The target is a DUF3077 domain-containing protein from Pseudomonadaceae: MANFTPLESGSQGGTKPVLFIDGSAAQRELMDAAEWRLGAVQELLSVLSICSTEDGGRRDVAQVSRALLLLVDDAEALFSAARQAA

The starting design is a 70-residue minibinder: GEEERKALIKASYEAIENKDADAIYKSVEKTVEALGASDDSAVILELIPLALELLDAYIEVEPEIAAANN

In silico complex, binder last:
Amino acid sequence: MANFTPLESGSQGGTKPVLFIDGSAAQRELMDAAEWRLGAVQELLSVLSICSTEDGGRRDVAQVSRALLLLVDDAEALFSAARQAA
Amino acid sequence: GEEERKALIKASYEAIENKDADAIYKSVEKTVEALGASDDSAVILELIPLALELLDAYIEVEPEIAAANN
């Protein structure tokens, strides 16, 4: 039986969710997915730190920050789901 | 604004010092939102290191991550 629960993430806004978590996912799998997203955020922030010392870096920071917010919100939702799976 | 940014920075370091995972996460979210809203390079250069420090602290104190590392 398929058991999917909504990803309770700010990345989906306040409307009907379209992204779901497999309810049978193991805690470790959910934590791995969250950790991958936080790792990506850290890597992108490091790139932005280098790029922000150049002309035009301000635009790059704004563009990338929107994607970072999606990743951070999804990571928190995945950690929260992992806590419930424990 | 500047007053909100100062409050964010202060709250961020308090959350880190207190090892409060929920507060650290909320500070990460607010810091990333502030980066996206800023068009001042001095503000951006101040917020990027803060975000990195918050993320390092969050990973270190998040109970599920910390448990997995042991």

The site is almost entirely helical. Target Leu38, Val41, Leu45, Leu48, Leu68, Leu69, Val72 and Phe79 provide a hydrophobic surface, accompanied by polar and charged side chains. All structures and binding outcomes here come from computation, not from experiment. Each mutant is compared with the template, the best binder so far. Initially that is the starting design, which cannot be placed on the target with confidence.

Leu35→Gln, in binder helix 2, scores below the template. An amide replaces a hydrophobic side chain, but neither complex is reliable enough to tie the loss to a contact.

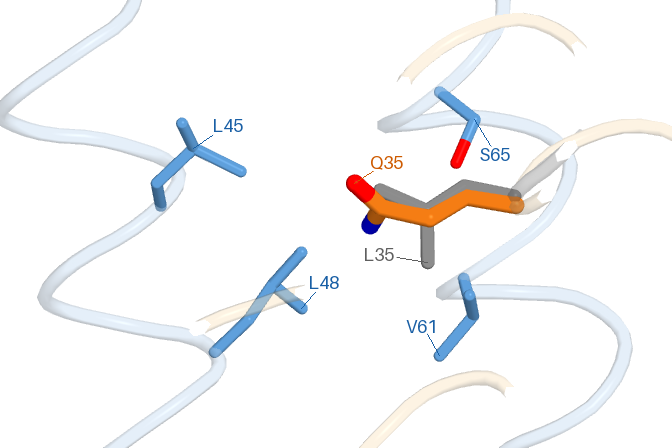
Leu35→Gln near target Leu45, Leu48, Val61 and Ser65, with the old side chain gray, the new one orange and target residues blue. Each close-up shows one of several predicted models, with close polar atoms joined by dashes; the text counts only contacts that most of the models share.

With Val32→His, one turn earlier, predicted affinity is lower. Histidine is bulkier and more polar than valine, though with the binding mode still unsettled, either property could be responsible.

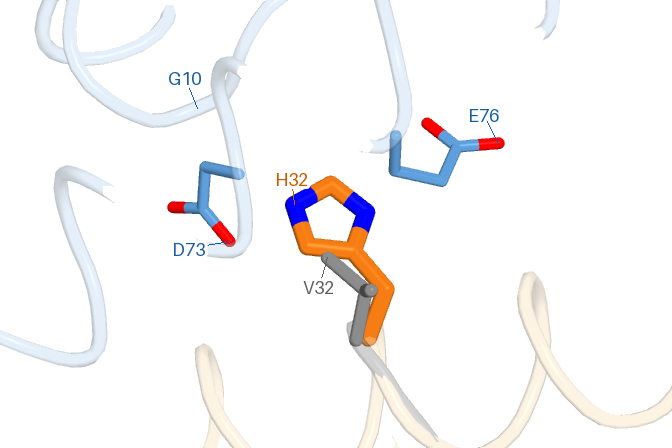
Val32→His with target Gly10, Asp73 and Glu76, the old binder superposed on the new pose.

Ile59→Thr, in helix 3, scores about level with the template. Threonine keeps the β-branch and brings a hydroxyl, and the binder's placement remains uncertain.

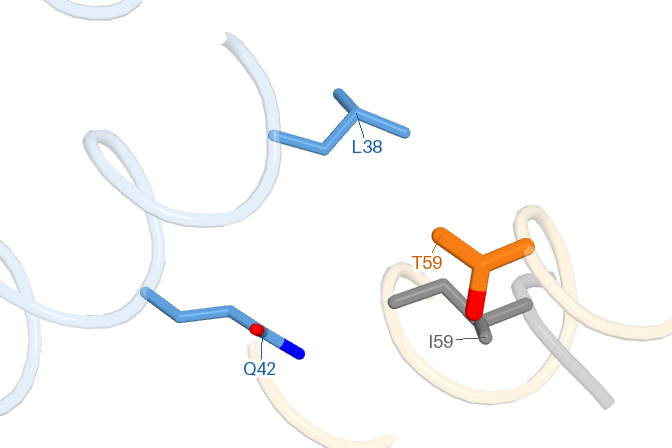
Ile59→Thr beside target Leu38 and Gln42.

Val32→Ser + Glu33→Met lowers predicted affinity. Helix 2 loses hydrophobic bulk at one position and a charge at the next, and there is no dependable interface to show which matters.

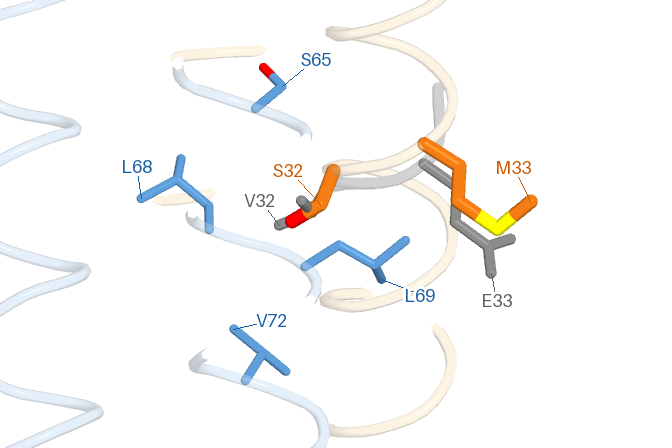
Val32→Ser + Glu33→Met with target Ser65, Leu68, Leu69 and Val72.

Glu33→Lys + Leu55→Asn scores below the template. The pair reverses a charge on helix 2 and puts a poor helix former into helix 3. The docking is again too doubtful to explain the result.

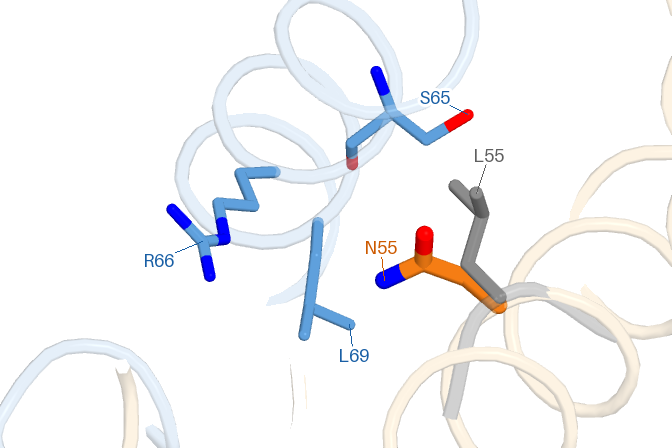
Leu55→Asn with target Ser65, Arg66 and Leu69, the old binder superposed on the new pose.

For Glu29→Lys + Val32→Ile, predicted affinity is far higher, and this mutant becomes the template. The binder now takes a well-defined position. Lys29 lies against target Leu69 and forms a salt bridge with Asp73, a carboxylate that would presumably repel the old glutamate. Ile32, one carbon larger than valine, nestles among target Ser65, Leu68 and Leu69. Charge pairing and fuller packing are both plausible contributors, but they arrive together, so the credit stays with the pair.

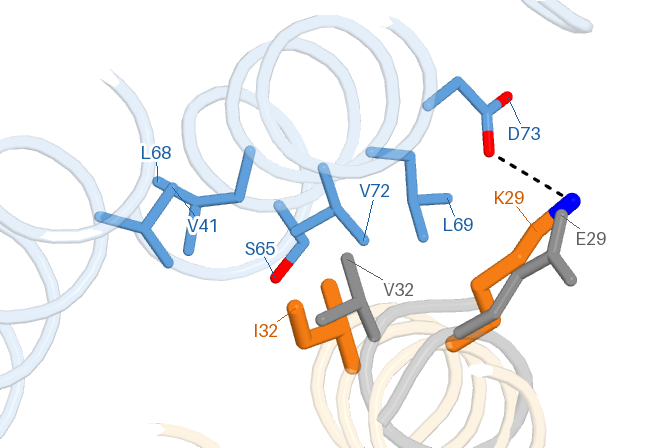
Glu29→Lys + Val32→Ile among target Val41, Ser65, Leu68, Leu69, Val72 and Asp73.

Lys29→Glu + Leu52→His scores far below the new template. The defined binding mode disappears. The reversion gives up the salt bridge to target Asp73, while a polar ring replaces the helix 3 leucine that rests on target Gln42 and Leu45. Either could be costly.

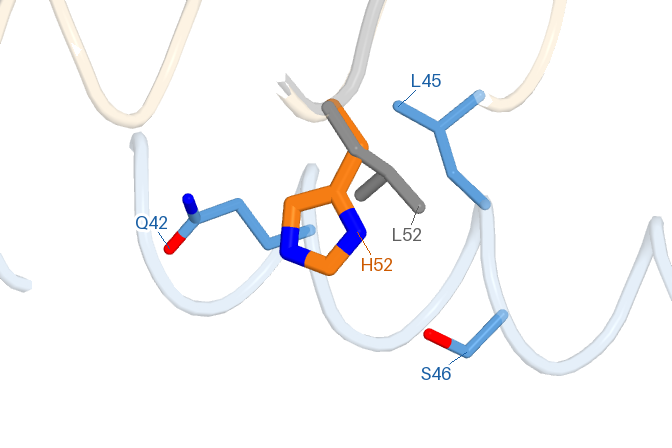
Leu52→His with target Gln42, Leu45 and Ser46, the mutant superposed on the template's pose.

Predicted affinity is also far lower with Ile48→Leu + Tyr58→His, both in helix 3. Binder Leu48 keeps the isoleucine's contacts with target Leu48 and Ser49 but loses Leu45. His58 still meets target Leu38 and Phe79, with a smaller, more polar ring. New contacts, from binder Leu35 to target Val61 and from binder Ser41 and Ile44 to target Arg58, do not compensate. Poorer hydrophobic fit is a reasonable guess, though the contacts hardly account for so large a drop.

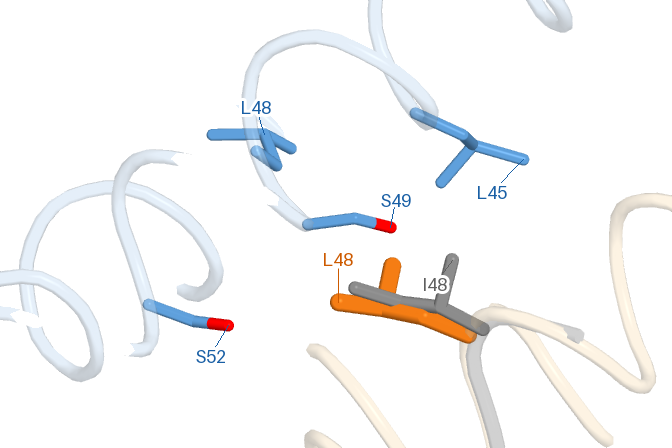
Ile48→Leu against target Leu45, Leu48, Ser49 and Ser52.

Leu35→Asp + Ile59→Asn falls far below the template. The mutant can no longer be placed reliably. In the template, Leu35 grazes target Leu45, Val61 and Ser65, and Ile59 sits against target Glu35 and Leu38. Both replacements are costly to desolvate and less favorable in a helix, which may explain the loss.

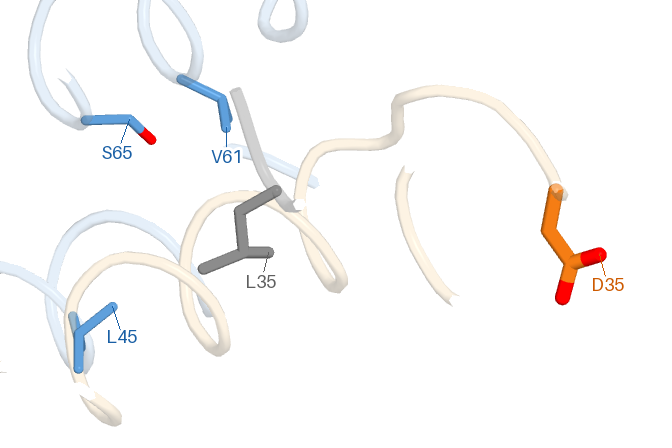
Leu35→Asp with target Leu45, Val61 and Ser65, the mutant superposed on the template's pose.

Leu35→Ile scores above the template and is carried forward. Like leucine, isoleucine only brushes target Leu45, Val61 and Ser65, so the contacts leave the gain unexplained. Taken with the glutamine and aspartate mutants, it suggests a preference for a hydrophobic residue here, with shape also counting.

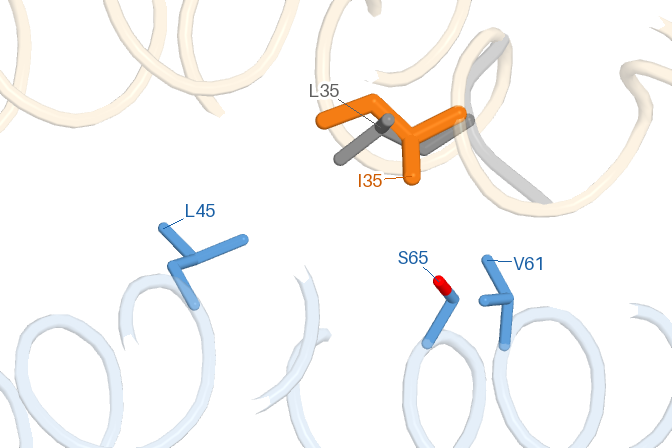
Leu35→Ile near target Leu45, Val61 and Ser65.

Gly36→Ala + Asp39→Asn leaves predicted affinity essentially unchanged, and the template stays. On helix 2, Ala36 retains glancing contact with target Ala62 and Ser65 but not Val61. In the following loop, Asn39 makes a backbone hydrogen bond with target Arg58, which the aspartate only skims. The extra bond brings no evident net benefit.

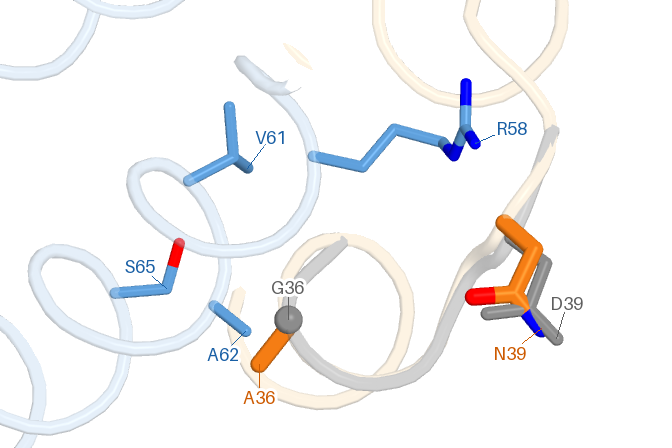
Gly36→Ala + Asp39→Asn with target Arg58, Val61, Ala62 and Ser65.

With Pro63→Glu, predicted affinity is higher, and the mutation joins the template. Proline leans on target Met31; glutamate keeps that contact and adds a salt bridge to target Arg28. It also restores a backbone NH to helix 3. The gain comes despite Glu63 lying against the like-charged target Glu35, and despite a lost hydrogen bond between binder Asn70 and target Gln27.

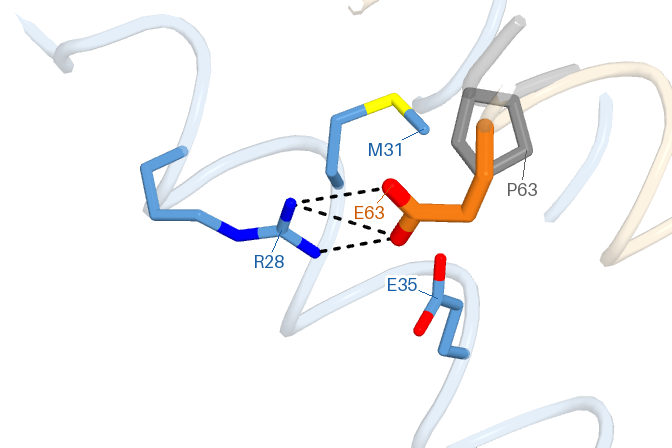
Pro63→Glu beside target Arg28, Met31 and Glu35.

Ile32→Leu + Tyr58→Ile scores below the template. Leu32 stays on target Leu68 and Leu69 but trades Ser65 for Leu45, while Ile58 keeps target Leu38 and loses Phe79. Other contacts rearrange. Binder Ala21 picks up target Phe79, and binder Asp22 replaces Glu62 as the salt-bridge partner of target Arg83. Binder Tyr25 gains target Leu38 but gives up its hydrogen bond to Asp73, and binder Ile59 leaves target Glu35. The penalty may reflect this wider shift, and cannot be assigned to either mutation.

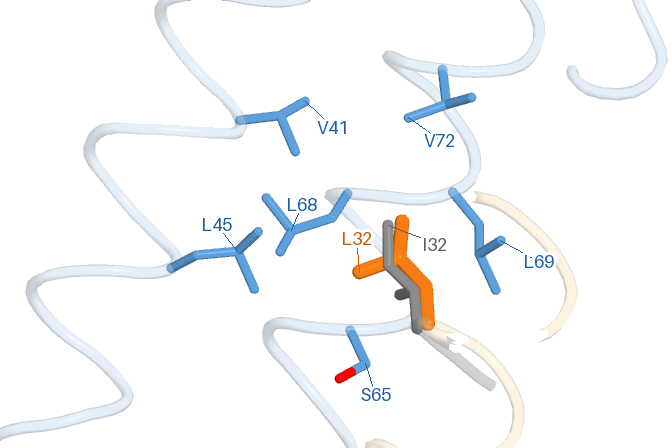
Ile32→Leu among target Val41, Leu45, Ser65, Leu68, Leu69 and Val72.

Glu63→Trp scores on a par with the template and is not kept. Tryptophan covers target Met31 and hydrogen-bonds to Glu35, removing both the like-charge pairing and the bridge to target Arg28. These effects may cancel, or the earlier gain here may owe more to removing proline than to the salt bridge.

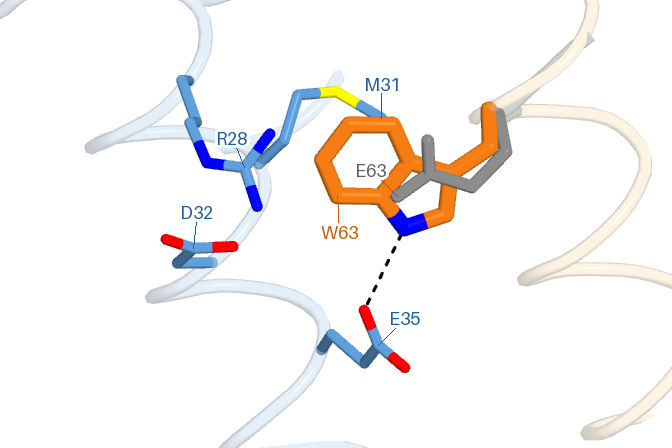
Glu63→Trp with target Arg28, Met31, Asp32 and Glu35.

Leu45→Lys + Asp56→Lys, in helix 3, makes little difference to predicted affinity, so the template stands. Binder Leu45 rests on target Ser49, whereas Lys45 finds no lasting partner. Asp56 hydrogen-bonds to target Gln42, which Lys56 scarcely reaches. Neither original contact appears essential.

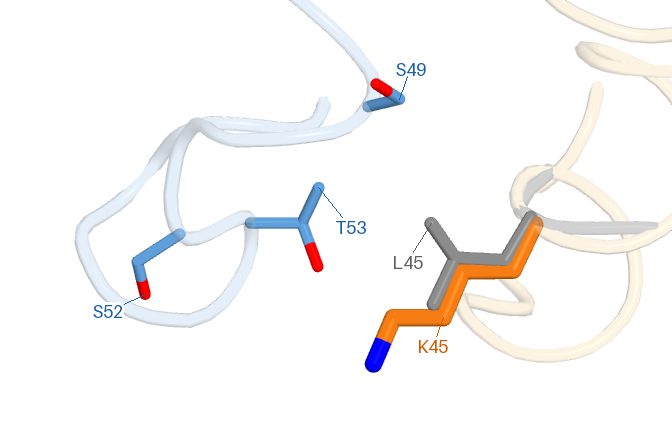
Leu45→Lys near target Ser49, Ser52 and Thr53.

For Leu52→Met, predicted affinity is about the same, and leucine is retained. Methionine preserves the packing against target Gln42 and Leu45 and extends to Ser46. A flexible hydrophobic chain seems to serve equally well, with no reward for the extra reach.

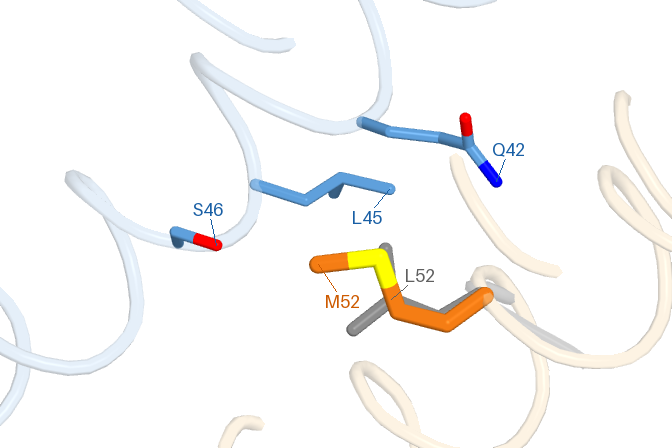
Leu52→Met against target Gln42, Leu45 and Ser46.

Leu45→Lys alone scores level with the template and is not adopted. The contact with target Ser49 again disappears, supporting the idea that a leucine against this small polar residue contributes little.

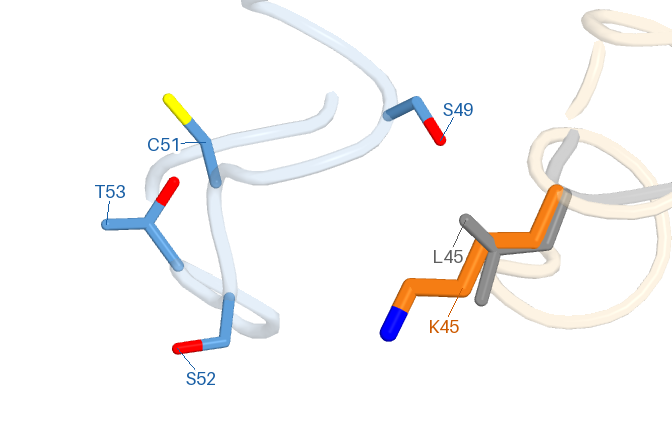
Leu45→Lys with target Ser49, Cys51, Ser52 and Thr53.

The best design in the series carries Glu29→Lys + Val32→Ile + Leu35→Ile + Pro63→Glu, with a confidently modelled interface and far higher predicted affinity than the start: GEEERKALIKASYEAIENKDADAIYKSVKKTIEAIGASDDSAVILELIPLALELLDAYIEVEEEIAAANN

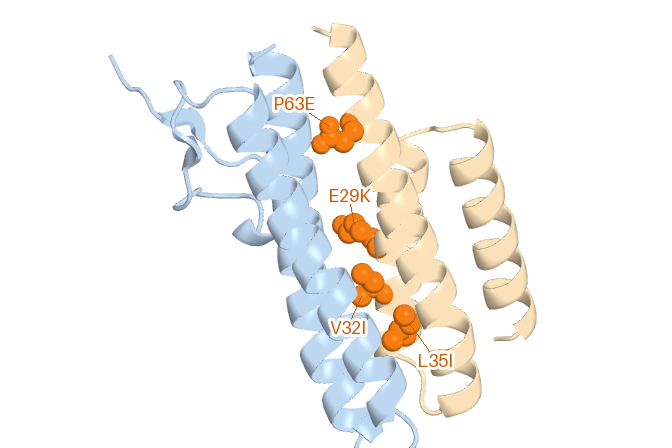
The final complex, with the target pale blue, the binder pale orange and side chains that differ from the start as orange spheres.

For this target, the predictions favor two helices presenting hydrophobic side chains, supported by complementary charges. On binder helix 2, the strongest evidence is for lysine at 29, facing target Asp73, together with isoleucine at 32 against target Leu68 and Leu69. Isoleucine is preferred at 35, while binder Tyr25 and Val28, never varied, cover target Val72.

On helix 3, binder Ile48, Leu52, Leu55, Tyr58 and Ile59 follow the target surface from Leu48 and Leu45 to Leu38 and Phe79. The predictions favor keeping these hydrophobic, with tyrosine at 58 and leucine or methionine at 52, although most of that evidence comes from double mutants. Position 63, beside target Met31, does better with glutamate or tryptophan than with proline, and binder positions 45 and 56 tolerate lysine. The choices to avoid are those seen in lower-scoring mutants: an acid opposite target Asp73, polar residues at binder positions 32, 35, 52 or 55, and smaller side chains at 58. Even leucine in place of isoleucine at binder 32 or 48 should not be assumed neutral.